The target is a glutathione transferase, an enzyme of a family that attaches glutathione to reactive compounds. Its binding site combines hydrophobic helical surfaces with polar rims and arginine-bearing loops.

Target sequence: MITLHHLNASRSLRILWLLEEMGVPYELVRYQRDPVTRLAPDTLKHIHPLGKSPVIEFDGQVMVESGAIVEYLIRRFSSDLEPAFSSPEYIQYLQWIHFAESSAMVPILLKVFTQFEANAGTRLAFLEGYTQAEFDKVLGFLDSVLAGKRFIVGDKLSGADFMLAFVAITVVEQLGAGPQYPHLTAYLQRLTTLDSWNRALKLEQAVPGEGQAV

Starting minibinder, 92 residues: MNYAWIIFNFLSPEMAEAIIQRYVKAAAEGNPRAEEALLQLAEQGYEGGVRILHDLLFNPEKSSRLTPEQRERARRLYERAVENYERALRRR

Backbone model:
């Protein structure tokens, strides 16, 4: 039995989407953000000490880390969402799963936090310069790879796309950088046409979300 | 940039409060970027700026430390932030 501990408008959406695409049975346990502050509830700490999302339970075992969850579920249930281990595509698939959290999210968070400091009147010139250079390099590379592709690996939906979807949402929609990354923008638009994506959003919308999510 | 979404996804409550306290102080002192950030946060559904501005204005110990210019600036900002936050709530 798979149990997804889902927090609305969070990184766990891509695990909800994965479960819908795979068509495997799962239980959805919903967690509400505070209706005023919109911050995550402390009750997630009862599941894992870091209190972060996503978190799954499988046969009484707790698993965290989105990339690990994606790889495990796809492998465990023999999903059509990974290339053959012996194929040249498998190396790219594995690389993109890890890229999404290690290479992409680091400059994204640095960009956010240096902006937060700048808004308070603090200029962190070295960090801002490092951040902008890394952001441009990493997202520009991802954008260029997506030119002419429907999906990141082998023109077929895979676990790598589930991981990159959050990167695309963050960069294109939440940071407002879509105009700078037209292929990433088109990629996100293609992902949002998938039936499984729209089923996941409908399941999330059955629980009150943040003002823009409904 | 959707600052509220980022706070909701990446910051603990303690970290979010710390940065918002800094924004409120900077905005009261006349920093236009801090002022705009607080207005955007409210419009995006984050209540914390409105709450901290309220405390700054209506807690006598804190309010008494403001110059007349700072108090008036914070008051105008508070009124605008409340209006933005109420708009965000109506969109839910």
């Amino acid at each position: 039995m798979i149990t997804l501990h889902h927090l609305n408008a969070s990184r766990s959406l891509r695990i909800l989407w994965l479960l819908e695409e795979m068509g495997v049975p799962y239980e959805l346990v919903r967690y509400q953000r505070d209706p005023v502050t919109r911050l995550a509830p402390d009750t997630l700490k009862h599941i894992h000490p870091l209190g972060k999302s996503p978190v799954i339970e499988f046969d009484g075992q707790v698993m965290v880390e989105s990339g690990a969850i994606v790889e495990y579920l796809i492998r465990r249930f023999s999903s059509d969402l990974e290339p053959a281990f012996s194929s040249p595509e498998y190396i790219q698939y594995l690389q993109w799963i890890h890229f999404a959290e290690s290479s992409a999210m680091v400059p994204i968070l640095l960009k956010v936090f240096t902006q937060f400091e700048a808004n308070a009147g603090t200029r962190l010139a070295f960090l801002e310069g490092y951040t902008q250079a890394e952001f441009d390099k990493v997202l520009g590379f991802l954008d260029s790879v997506l030119a002419g592709k429907r999906f990141i690996v082998g023109d077929k939906l895979s676990g790598a796309d589930f991981m990159l979807a959050f990167v695309a949402i963050t960069v294109v929609e939440q940071l407002g950088a879509g105009p700078q990354y037209p292929h990433l923008t088109a990629y996100l638009q293609r992902l949002t046409t998938l039936d499984s994506w729209n089923r996941a959003l409908k399941l999330e919308q059955a629980v009150p979300g943040e003002g823009q999510a409904v | 940039m959707n600052y509220a979404w980022i706070i909701f996804n990446f910051l603990s409550p303690e970290m979010a409060e710390a940065i918002i306290q800094r924004y409120v102080k900077a905005a009261a002192e006349g920093n236009p970027r801090a002022e705009e950030a607080l207005l955007q946060l409210a419009e995006q559904g984050y209540e914390g700026g409105v709450r901290i501005l309220h405390d700054l204005l209506f807690n006598p110990e804190k309010s008494s430390r403001l110059t007349p210019e700072q108090r008036e600036r914070a008051r105008r900002l508070y009124e605008r932030a409340v209006e933005n936050y109420e708009r965000a709530l109506r969109r839910r």

All structures and outcomes here are computed, and none has been tested experimentally. Each step mutates the binder and is compared with the incumbent, the best design so far, which stays unless a replacement is announced.

## Step 1

What do N2P and Y46K do together?

Prediction: The binder binds much more weakly. In the incumbent, binder N2 hydrogen-bonds to target Q174, including backbone to backbone, while binder Y46 grazes target T37. Proline lacks a backbone NH, which might matter, but the mutant's placement is too uncertain to show new contacts or blame either mutation.

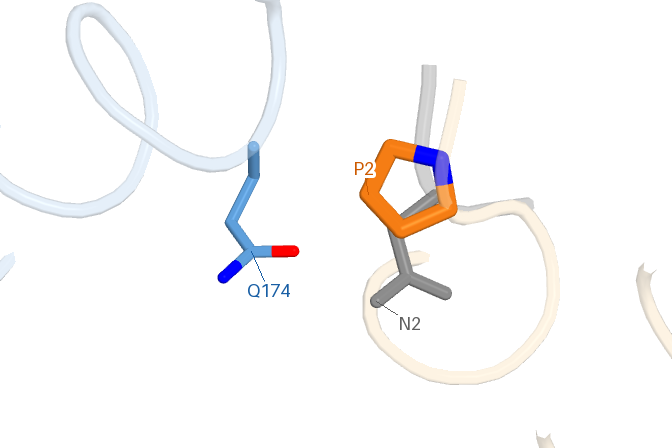
N2P near target Q174, with the old side chain gray, the new one orange and target residues blue. These views use one predicted model apiece and draw its polar contacts as dashes; a bond that most other predictions lack is treated as absent in the text.

## Step 2

How does R22N fare?

Prediction: It binds more weakly. Binder R22 forms a salt bridge with target E117, hydrogen-bonds to T122 and rests against A120. The short, neutral asparagine only brushes A120. Binder Y23 gains a hydrogen bond to target N119, apparently too little to replace arginine's reach and charge.

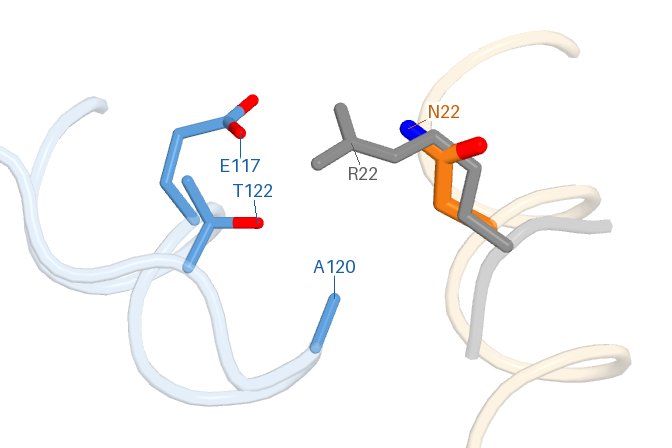
R22N with target E117, A120 and T122.

## Step 3

What follows from N2T with N9L?

Prediction: Binding is much weaker. Threonine loses binder N2's hydrogen bonds to target Q174, and leucine cannot repeat binder N9's bond to the target A9 backbone. The binder shifts, gaining some contacts but pulling its M1 off target Q115 and L175. Either lost anchor could be responsible.

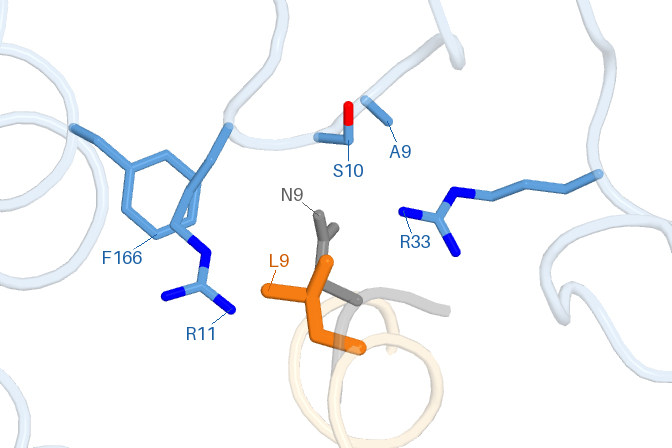
N9L with target A9, S10, R11, R33 and F166.

## Step 4

What about F8D and N9Q?

Prediction: The pair binds more tightly and becomes the incumbent. Binder F8 lies against target R38, whereas aspartate forms a salt bridge with it and keeps the backbone hydrogen bond to target R33. The longer binder Q9 still bonds to the target A9 backbone and also reaches F166. Both changes look suitable, but their contributions cannot be separated.

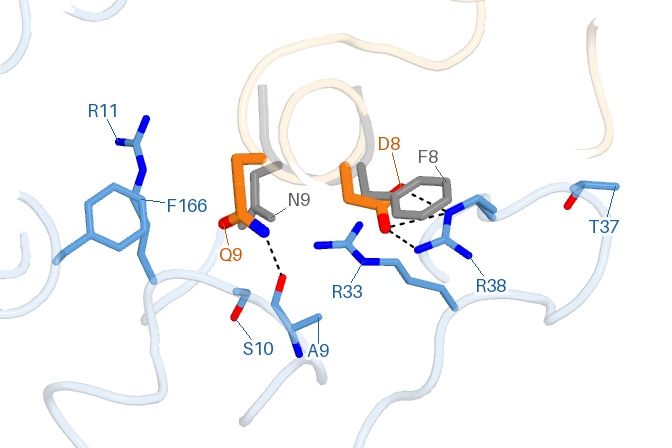
F8D and N9Q with target residues including A9, R33, R38 and F166.

## Step 5

How do D8Q and A34Q affect binding?

Prediction: They weaken it greatly. Neutral binder Q8 still touches target R33 and R38 but loses the salt bridge. Binder Q34 still hydrogen-bonds to target N119, though the backbone-to-backbone pairing goes, as do binder Y23's packing against target F116 and binder A37's against N119. Lost charge, added bulk or both may be the cause.

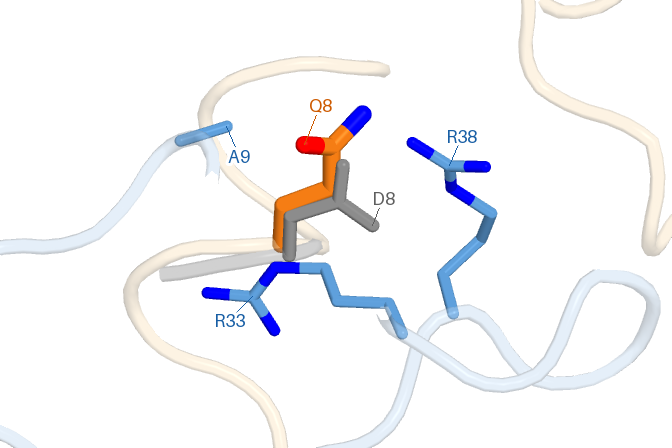
D8Q with target A9, R33 and R38.

## Step 6

What happens with R22H and R33K?

Prediction: This design binds far more weakly. Binder H22 keeps contact with target A120 but loses E117 and T122. Binder K33 touches target N119 in place of A118 and remains near the like-charged R123. The missing salt bridge echoes step 2, although lysine may share the blame.

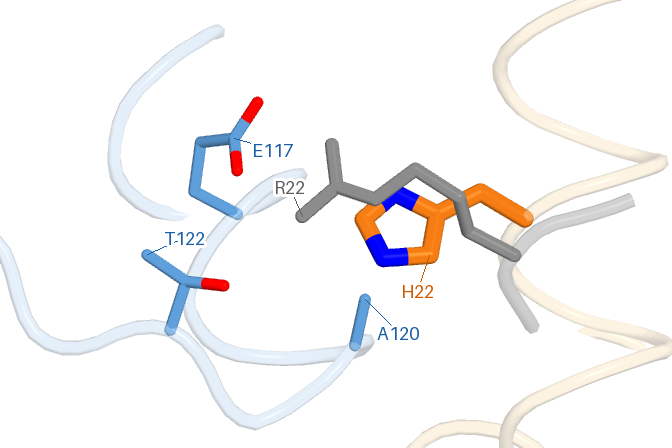
R22H with target E117, A120 and T122.

## Step 7

Does I6L make a difference?

Prediction: Binding tightens, and this design becomes the incumbent. In the binder's first helix, I6 touches target V112 and F116, while leucine touches V112 and L175. Branching farther from the backbone, leucine probably fits this hydrophobic patch better, and it also tends to favor helices.

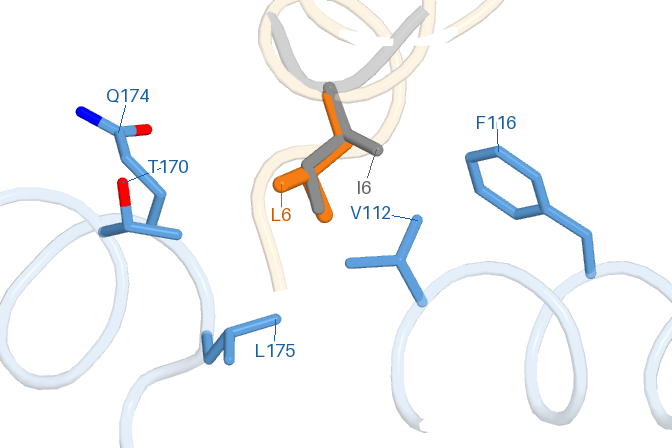
I6L with target residues including V112, F116 and L175.

## Step 8

How does I19F compare?

Prediction: It binds more weakly. Binder I19, in the second helix, rests on target F116. Phenylalanine keeps that contact and adds E117, so the contacts alone do not explain the decline. A rigid ring may fit poorly here.

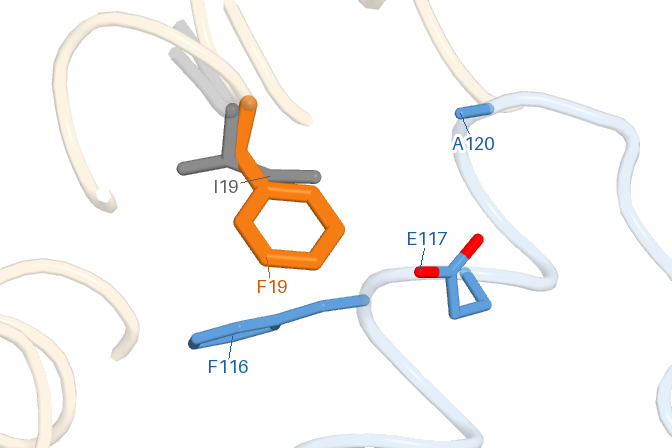
I19F with target F116, E117 and A120.

## Step 9

What comes of N2Q plus L6I?

Prediction: Much weaker binding results. Binder Q2 keeps the backbone pairing with target Q174 but loses asparagine's additional hydrogen bond. Binder I6 trades target L175 for F116 again. That reversal undoes step 7's gain, and glutamine may add to the cost.

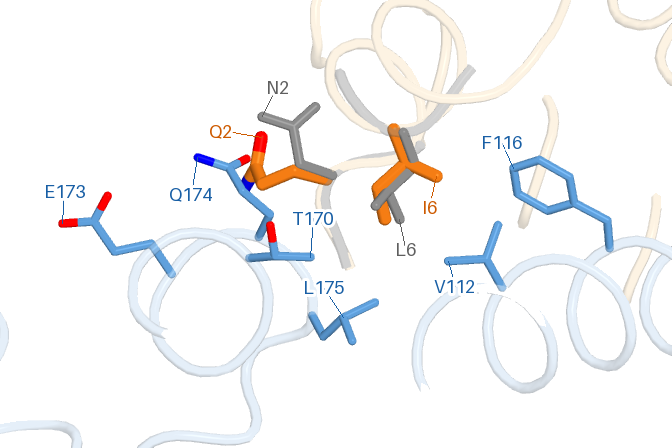
L6I and N2Q with target residues including V112, F116, Q174 and L175.

## Step 10

What do I7M and Y23W bring?

Prediction: Together they bind more tightly, giving a new incumbent. Binder M7 touches target F116, as isoleucine does. Binder W23 retains tyrosine's hydrogen bond to the F116 backbone and its packing against F116, N119 and A120. Elsewhere, binder A26 gains contact with target A120, and binder R92 no longer sits near the like-charged target R38. A snugger fit is plausible, but neither mutation can be credited alone.

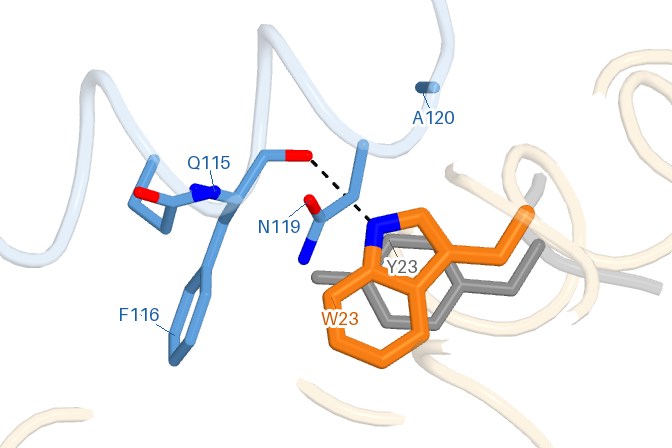
Y23W with target Q115, F116, N119 and A120.

## Step 11

What is the effect of R33Q?

Prediction: Binding is about the same. Binder R33, in the third helix, touches target A118 and hydrogen-bonds to N119, but lies near the positive R123. Glutamine only skims this surface, so lost contacts and relieved repulsion may cancel.

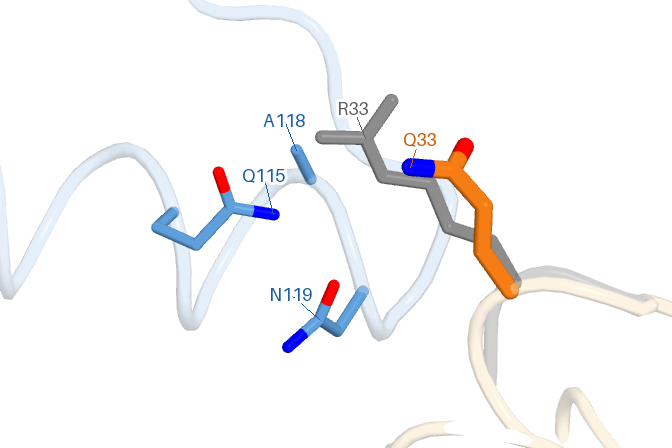
R33Q with target Q115, A118 and N119.

## Step 12

Where do F10N and A37S lead?

Prediction: They lead to weaker binding. Binder F10 nestles among target R11, M105, L109, V112, F113 and F166. Asparagine hydrogen-bonds to R11 but keeps only L109 and F113 of the hydrophobic partners. Binder S37 adds a hydrogen bond to alanine's contact with target N119. The new bonds probably cannot repay the lost ring, though neither mutation is tested alone.

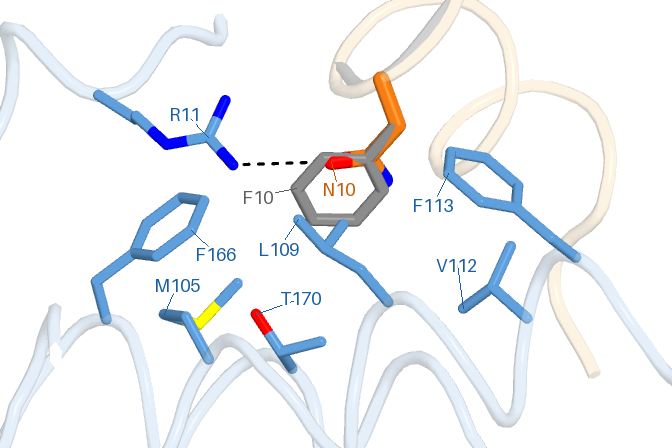
F10N with target residues including R11, M105, L109, V112, F113 and F166.

## Step 13

And R33H?

Prediction: Little changes. Histidine gives up binder R33's hydrogen bond and packing, only grazing target N119, and also removes the like-charge pairing with R123. As with glutamine, this suggests that arginine offers little net benefit here.

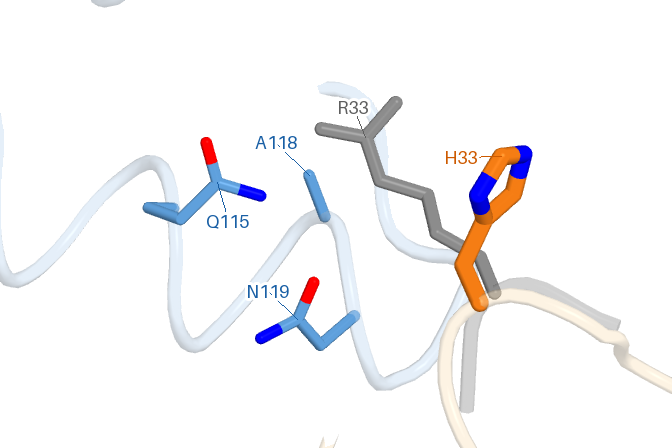
R33H with target Q115, A118 and N119.

## Step 14

How does N2L fare alongside R22Y?

Prediction: The binder binds far more weakly. Binder L2 keeps the backbone pairing with target Q174, but its side chain cannot hydrogen-bond. Binder Y22 loses target E117 and T122 and scarcely meets A120. Both positions give up polar interactions, and either may contribute.

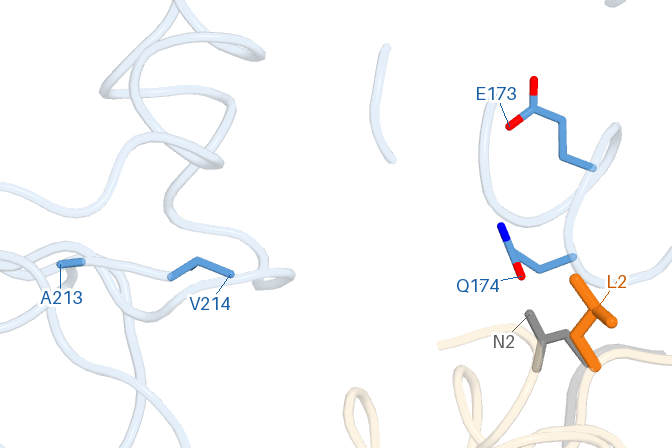
N2L with target E173, Q174, A213 and V214.

## Step 15

What does I19M do?

Prediction: Binding is essentially unchanged. Methionine rests against target F116 just as binder I19 does. A flexible hydrophobic chain seems acceptable where the phenylalanine ring is unfavorable.

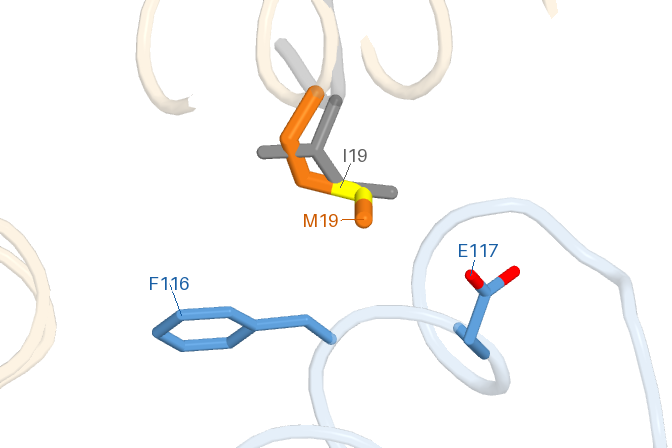
I19M with target F116 and E117.

## The design and its target

The best design overall comes from step 10 and carries I6L, I7M, F8D, N9Q and Y23W. It is predicted to bind much more tightly than the start, with a confidently modelled interface.

Final sequence: MNYAWLMDQFLSPEMAEAIIQRWVKAAAEGNPRAEEALLQLAEQGYEGGVRILHDLLFNPEKSSRLTPEQRERARRLYERAVENYERALRRR

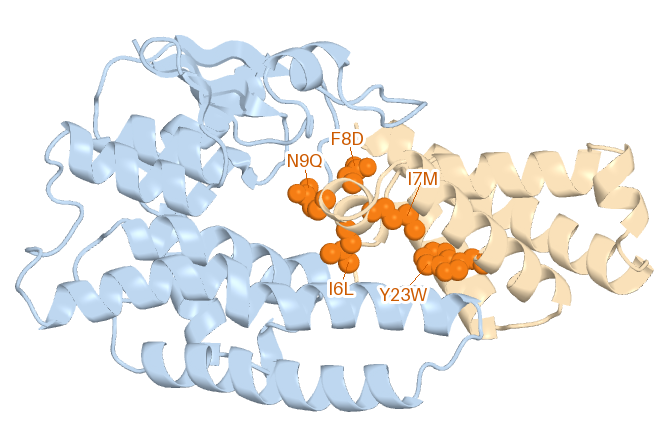
The final complex, with the target pale blue, the binder pale orange and side chains that differ from the start as orange spheres.

The predictions favor a hydrophobic center. Binder F10 fills the patch around target L109, F113 and F166, while L6 spans V112 and L175. Binder M7, L11, I19 and W23 surround target F116.

Around this center, they favor specific polar partners: binder R22 for target E117 and T122, D8 for R38, Q9 for the A9 backbone and N2 for Q174. The evidence is clearest for R22, since the others change only in paired mutations. Binder position 33 accepts glutamine or histidine, and position 19 accepts methionine.

The predictions argue against losing arginine at binder position 22, isoleucine at 6 and phenylalanine at 19. More tentatively, they discourage replacing N2, neutralizing D8, enlarging A34 or trading F10's ring for a small polar side chain.